# Minibinder replacements against a HIT domain-containing protein

Target, a HIT domain-containing protein: MCVFCNKINFILENELAGAFYDTSPVNKGHMLIIPKKHKVDYFDLSIEEKIAIDKLLQEGKQLLDEKYQPDAYNIGANCGVDAGQSILHCHIHLIPRYHGDMLEPKGGVRGVIPSKHAY

Starting binder: MTAEERYFERKADLAIWRYEESRETGIPMIPFLDHVPDDIAEMAEVFAELNFKTPEAKAALLATVERVYARKQAQ

Here is the predicted structure of the unmutated complex.
Amino acid sequence: MCVFCNKINFILENELAGAFYDTSPVNKGHMLIIPKKHKVDYFDLSIEEKIAIDKLLQEGKQLLDEKYQPDAYNIGANCGVDAGQSILHCHIHLIPRYHGDMLEPKGGVRGVIPSKHAY
Amino acid sequence: MTAEERYFERKADLAIWRYEESRETGIPMIPFLDHVPDDIAEMAEVFAELNFKTPEAKAALLATVERVYARKQAQ
Repeated sequence: MCVFCNKINFILENELAGAFYDTSPVNKGHMLIIPKKHKVDYFDLSIEEKIAIDKLLQEGKQLLDEKYQPDAYNIGANCGVDAGQSILHCHIHLIPRYHGDMLEPKGGVRGVIPSKHAY
Repeated sequence: MTAEERYFERKADLAIWRYEESRETGIPMIPFLDHVPDDIAEMAEVFAELNFKTPEAKAALLATVERVYARKQAQ
């Protein structure tokens, strides 16, 4: 049974998608946005689901801006186990970033392979 | 403030946020705990073990959490 298909207490929600805080956050306010229907990854989403998720990304950023005043954001998804997907229900990460949270932040999502972070 | 001091303050902010969210939601908010942390010290110890390798870095995190949390509570 998919853990994200069960009832989740969303902090933001619309007809096709919901958002909640990651229980293993990388930073204060780390949010996950998911489709309500079981879709394995981003590439399984309908266009309507992508629109619904994008609306919650915008609302999530606004909420996080108001609560925590982060300095930046990363947005990403792990599509497939070889990219680190551990739960096979599409979840989009919205990760707030704060000045000084990493000594060498340049590169951002390039760091999914740590040896390639800065090169 | 040095870049290193700021880095530890951001890690302390995260540890404190995990603790506060765990108390509010009933979810541990950190690996290796199967229960809501009893206090900030318990969360900070587990957080330090997960994120730092040297005793010096772990001690720096713990001291930073104590200072930042006390400041937050005195607000």

All structures and binding effects described here were predicted by computation, and none was measured.

## The binder's first helix and its margins

The first mutant changed R to E at position 23, where the binder's arginine made no lasting contact with the target. Predicted affinity was essentially unchanged, and the starting design remained the current lead. The glutamate also stayed clear of the target, which probably explains why the charge reversal mattered so little.

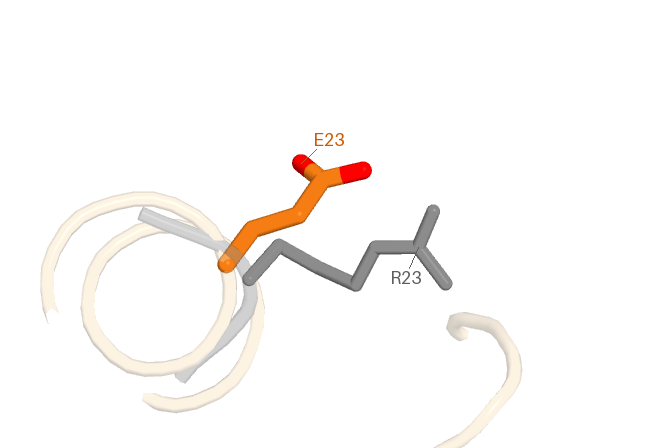
R to E at position 23, with no target residue near enough to draw; close-ups show old side chains in gray, new ones in orange and target residues in blue. Only one of the repeated predictions is pictured each time, with dashes for its possible hydrogen bonds; only those that persist from model to model count as bonds in the text.

W to Q at position 17 replaced a tryptophan that lay against target Y21, P25, K28, G29 and Y68 and hydrogen-bonded to Y68. This was predicted to destabilize the complex severely. No reliable binding arrangement emerged, plausibly because glutamine cannot cover the surface that a broad indole ring does.

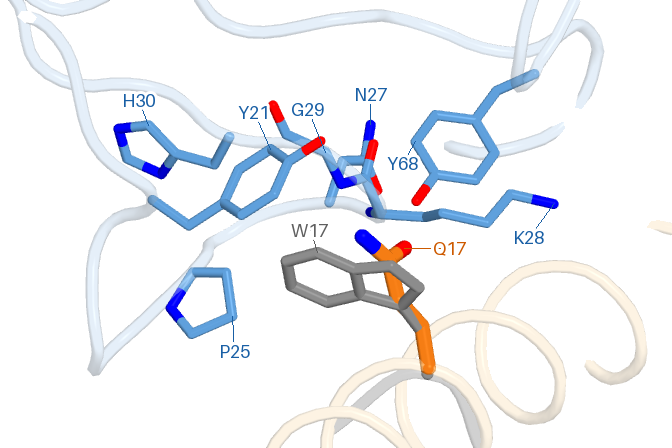
W to Q at position 17, overlaid on the lead's pose near target Y21, P25, K28 and Y68.

The next mutant combined E to M at position 4 with V to A at position 46, in the second helix. Neither original residue consistently touched the target. Predicted affinity increased, and this mutant became the current lead. M4 grazed target L103 while A46 stayed out of contact, so the contacts offered little explanation and neither replacement could be credited alone.

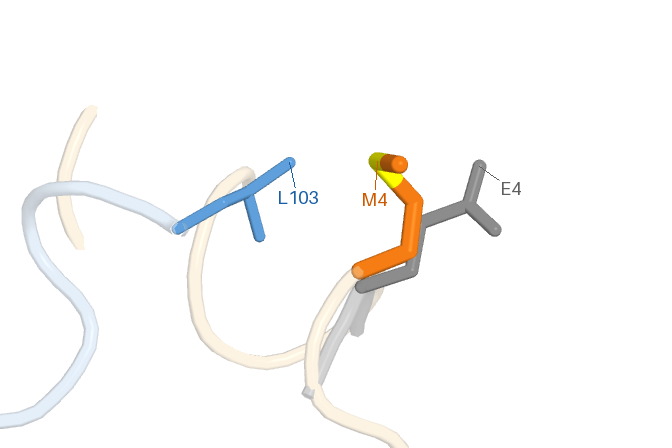
E to M at position 4, beside target L103.

## Contacts with the target's loops

R to N at position 6 was paired with R to H at position 10. Binder R6 had rested on target H99 and G100. R10 had lain against Y98 and D101, with a salt bridge to D71 and a hydrogen bond to the H99 backbone. The pair was computed to be highly unfavorable. The binder could not be placed with confidence, perhaps because the shorter side chains lacked arginine's reach and charge.

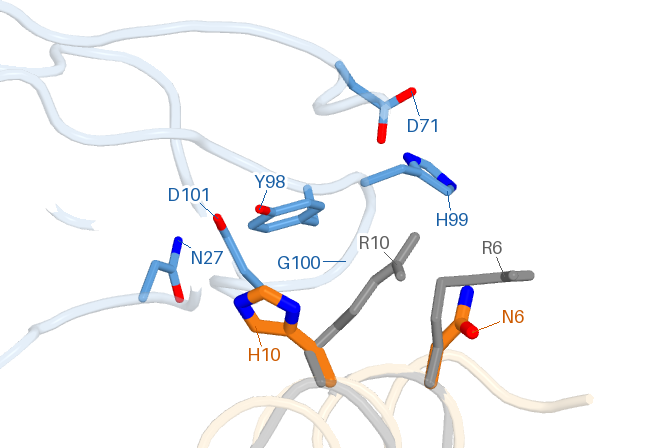
R to N at position 6 and R to H at position 10, overlaid on the lead's pose near target D71 and Y98 to D101.

Y to T at position 7 came with R to P at position 18. The tyrosine had contacted target D101 and M102, while the arginine lay on P25 and hydrogen-bonded to its backbone. Predicted affinity decreased sharply, and no dependable pose was found. Either the loss of the aromatic ring or a proline disrupting the first helix could have been responsible.

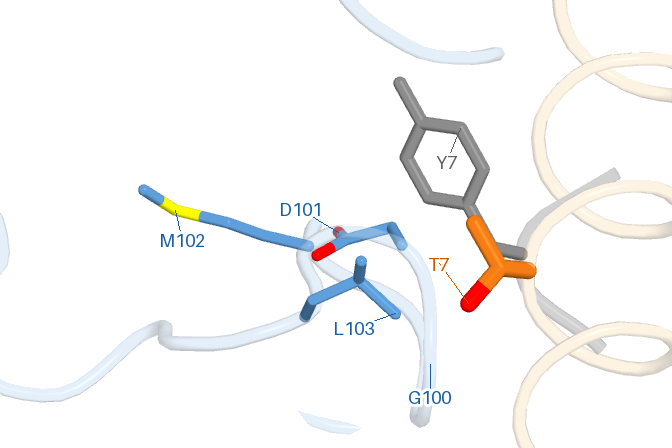
Y to T at position 7, overlaid on the lead's pose near target D101, M102 and L103.

Another mutant carried W to L at position 17, in the site beside target P25 and Y68, and E to R at position 21, where the glutamate had only brushed target Y21. These replacements were expected to reduce affinity greatly. The placement became uncertain. Leucine lacks tryptophan's flat ring and hydrogen-bond donor, although the new arginine may also have contributed.

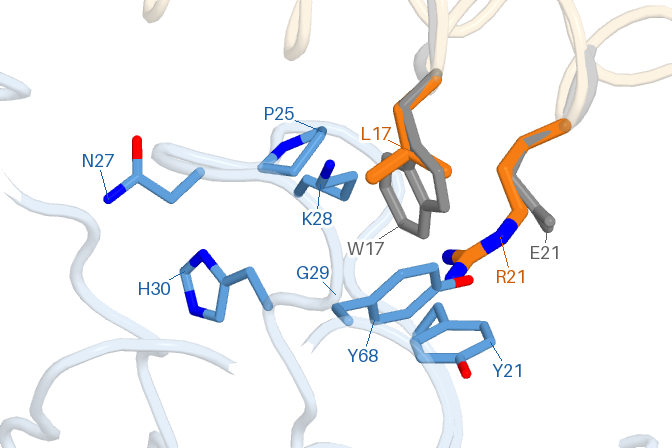
W to L at position 17 and E to R at position 21, overlaid on the lead's pose near target Y21, P25 and Y68.

R to K at position 18 and M to Y at position 29 altered the binder's contacts with target P25, which both residues touched. M29, in a binder loop, also met target T23. The mutant was predicted to diminish binding. Both new side chains kept their packing partners, but K18 lacked the hydrogen bond to the P25 backbone. Polar tips may suit this surface poorly, though the two effects were not separated.

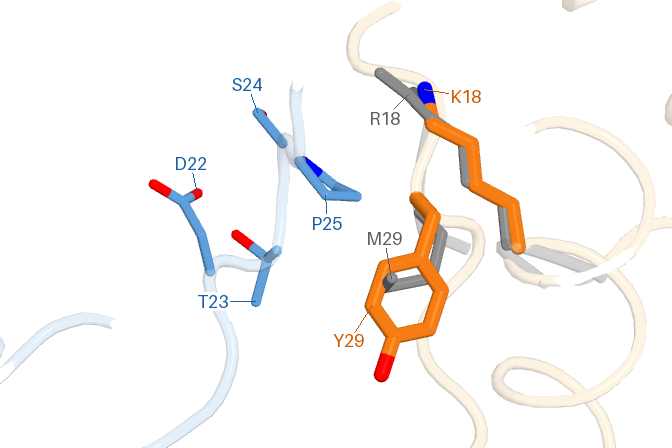
R to K at position 18 and M to Y at position 29, near target T23 and P25.

L to R at position 14 exchanged a leucine seated against target P25, V26 and N27. A large decrease in predicted affinity followed. No convincing pose remained, suggesting that this largely nonpolar patch could not accommodate a long, charged side chain.

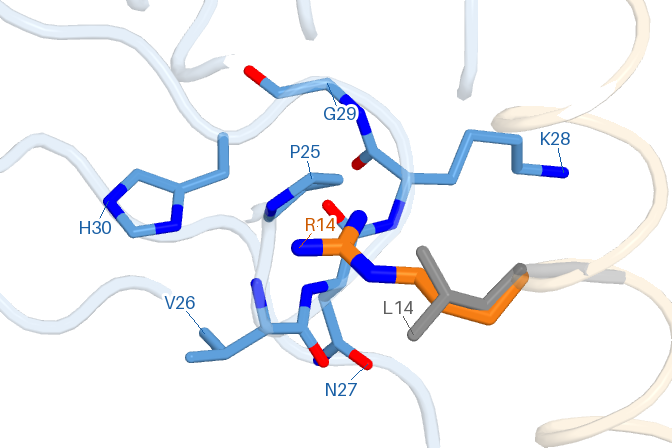
L to R at position 14, overlaid on the lead's pose near target P25, V26 and N27.

## The interface rim and the central helix face

E to Q at position 21 was combined with R to E at position 23. Binder E21 had lightly touched target Y21, and R23 had no persistent partner. The combination was predicted to stabilize the complex and was adopted as the current lead. Q21 still only skimmed Y21, E23 made no steady contact, and the salt bridge from binder R10 to target D71 disappeared. The earlier neutral result at position 23 pointed tentatively to the glutamine, but the contacts did not account for the gain.

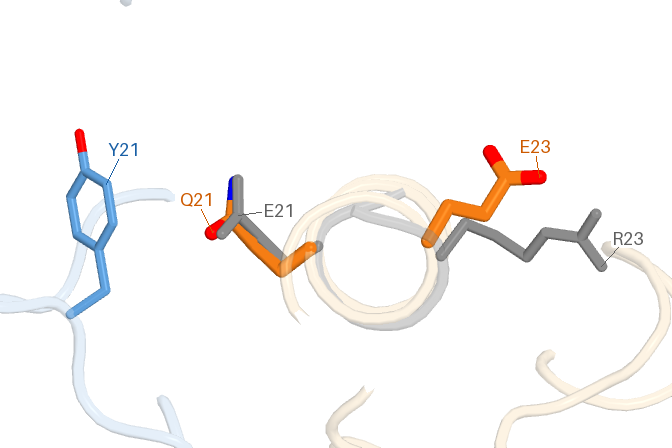
E to Q at position 21 and R to E at position 23, with target Y21.

M to F at position 29 changed the loop residue lying on target T23 and P25. Predicted affinity held about level, so the current lead was kept. Phenylalanine met the same partners and appeared to be an adequate nonpolar substitute.

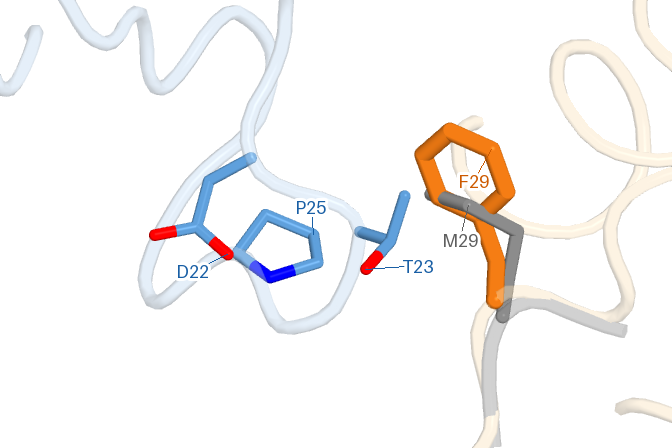
M to F at position 29, beside target T23 and P25.

R to S at position 10 and R to L at position 18 replaced the arginines that hydrogen-bonded to the backbones of target H99 and P25, respectively. Together they were predicted to diminish binding substantially. S10 touched only D101, and L18 stayed on P25 without a hydrogen bond. The binder shifted, separating its L14 from target V26, I27 from T23 and M29 from P25. Serine was probably too short to secure its end of the interface, though its effect was not isolated.

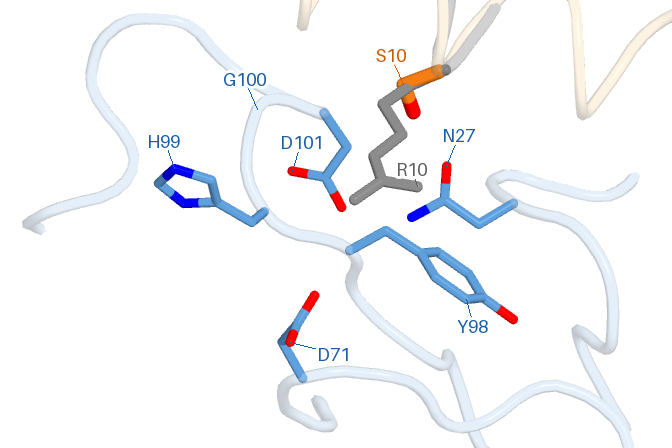
R to S at position 10, near target Y98, H99 and D101.

R to Y at position 6 and R to H at position 10 placed rings where arginines had met the target stretch from Y98 to D101. The computed effect was strongly unfavorable. Y6 retained the old contacts, and H10 kept its own, including the H99 hydrogen bond, while adding G100. However, the binder moved and its Y7 left target D101. Reduced positive charge near acidic D71 and D101 may have mattered more than the retained contacts.

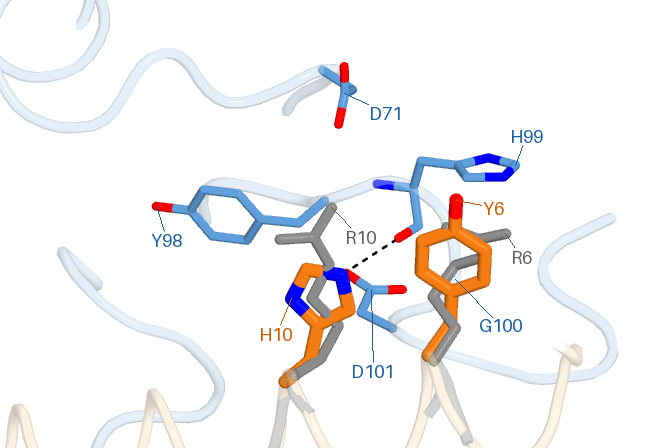
R to Y at position 6 and R to H at position 10, near target D71 and Y98 to D101.

W to V at position 17 again changed the residue spanning target Y21, P25, K28, G29 and Y68. Valine was expected to reduce affinity markedly. It reached only K28, and binder I27 and M29 lost target T23 and P25, respectively. Binder Y7 gained a contact with L103 and D13 formed a salt bridge with K28, but these apparently could not make up for the missing indole.

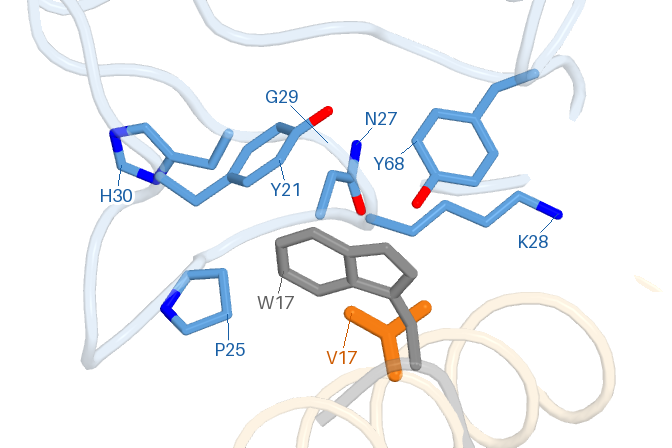
W to V at position 17, near target Y21, P25, K28 and Y68.

## The binder loop and the neighboring helix

I to L at position 27 and M to I at position 29 changed the loop residues that both touched target T23, with M29 also reaching P25. Predicted affinity fell steeply. L27 lost steady contact, I29 kept only T23, and binder R18 lost its hydrogen bond to P25. Side-chain shape therefore seemed to matter here as well as hydrophobicity.

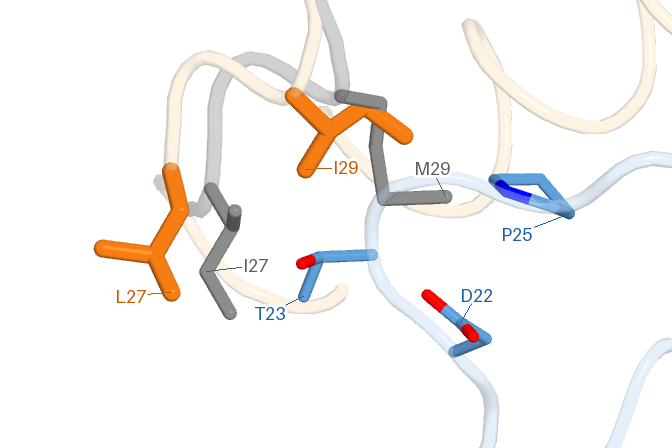
I to L at position 27 and M to I at position 29, near target T23 and P25.

Y to E at position 7, which faced target D101 and M102, accompanied M to I at position 29, which faced T23 and P25. This mutant was predicted to destabilize the complex greatly, and its pose was unresolved. Glutamate may have been repelled by D101, while the shorter isoleucine may again have missed P25.

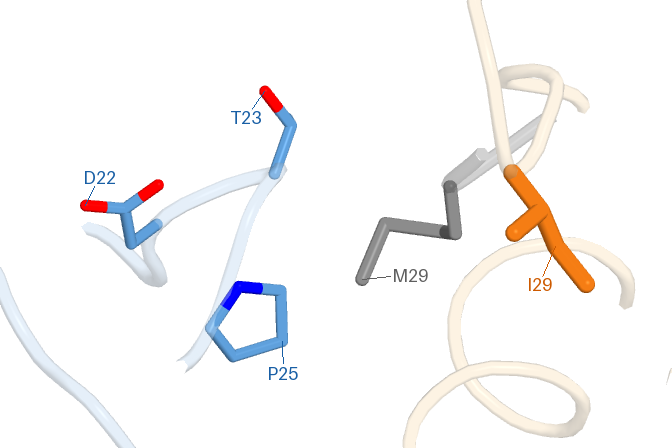
M to I at position 29, overlaid on the lead's pose near target T23 and P25.

R to M at position 18 replaced the arginine that packed against target P25 and hydrogen-bonded to its backbone. The replacement was predicted to boost binding and was carried forward in the current lead. Methionine kept the packing without the hydrogen bond, showing that the bond was dispensable in the model. A flexible, uncharged chain may suit the proline ring better.

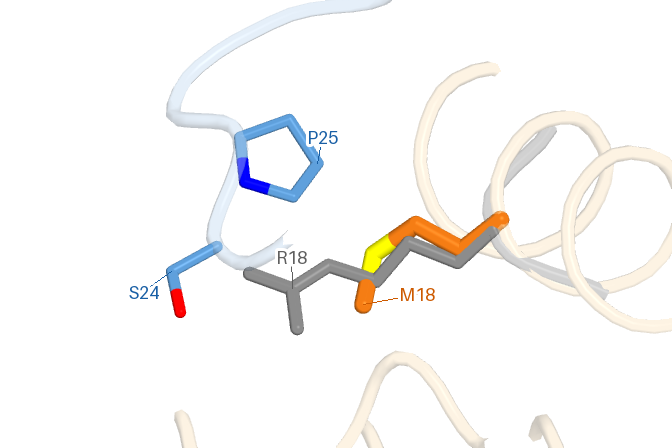
R to M at position 18, beside target S24 and P25.

R to K at position 10 was tested with K to N at position 11. R10 had engaged target Y98, H99 and D101, whereas K11 had just grazed D101. The pair was computed to be very unfavorable and gave no trustworthy pose. Lysine kept the charge at position 10, so arginine's flat guanidinium group may matter, although the charge lost at position 11 could also have contributed.

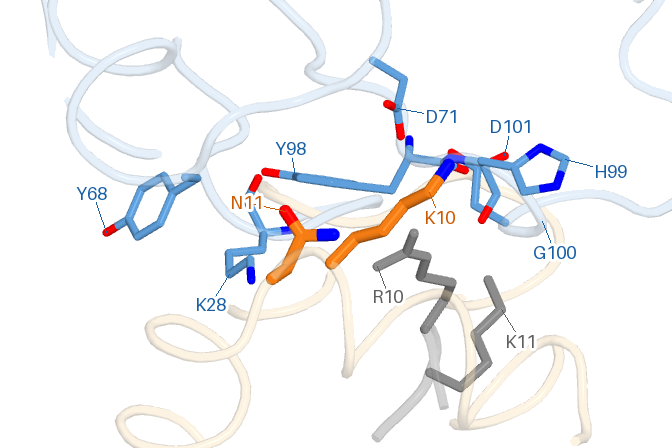
R to K at position 10 and K to N at position 11, overlaid on the lead's pose near target Y98, H99 and D101.

Y to K at position 7 and R to A at position 10 exchanged residues that together covered target Y98, H99, D101 and M102. Predicted affinity decreased drastically. K7 made only a backbone-to-backbone hydrogen bond with G100, and A10 touched only D101. The binder repositioned, its R6 leaving target H99 and its I27 leaving T23, probably because too little side-chain packing remained to hold it.

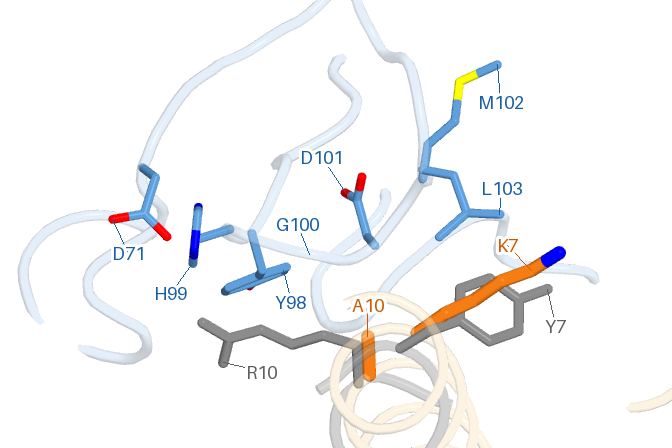
Y to K at position 7 and R to A at position 10, near target Y98 to L103.

L to G at position 14 removed the side chain lying on target P25, V26 and N27. This was expected to reduce affinity severely. No credible pose was obtained, likely because glycine both left a gap and weakened the helix.

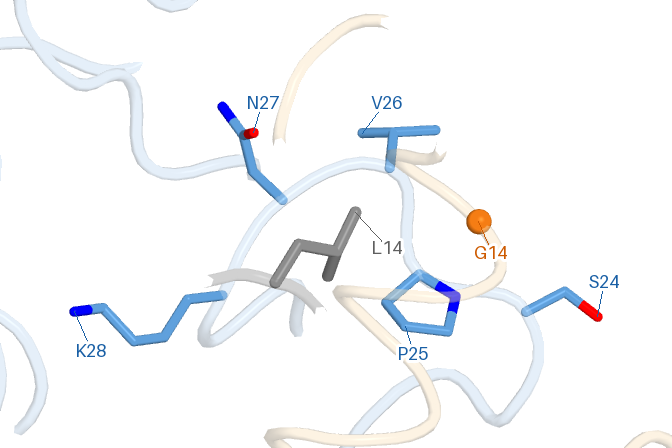
L to G at position 14, overlaid on the lead's pose near target P25, V26 and N27.

## The final design and the target's preferences

The best design carried M4, M18, Q21, E23 and A46. It had a confidently modelled interface and far higher predicted affinity than the starting binder.

Final binder: MTAMERYFERKADLAIWMYEQSEETGIPMIPFLDHVPDDIAEMAEAFAELNFKTPEAKAALLATVERVYARKQAQ

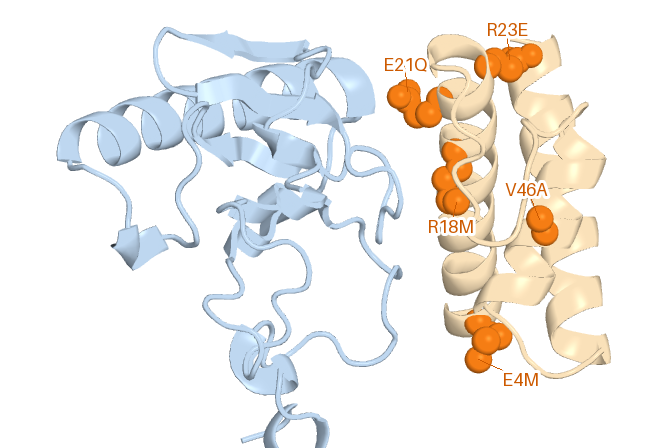
The final complex, with the target in pale blue, the binder in pale orange and side chains that differ from the start as orange spheres.

The predictions favored a first helix presenting tryptophan at position 17, for broad packing and a hydrogen bond to target Y68, and leucine at position 14 against target P25 to N27. Smaller residues at 17, and arginine or glycine at 14, should be avoided. Binder R6, Y7 and R10 covered the target loop from Y98 to M102. Long, basic side chains at 6 and 10 and an aromatic ring at 7 appeared best, although these positions were only changed in pairs.

Around target T23 and P25, the predictions favored nonpolar side chains of suitable shape: methionine at binder position 18, isoleucine at 27, and methionine or phenylalanine at 29. Proline within the helix and isoleucine at 29 appeared only in disfavored combinations. Binder positions 4, 21, 23 and 46 made little or no contact and offered room for change.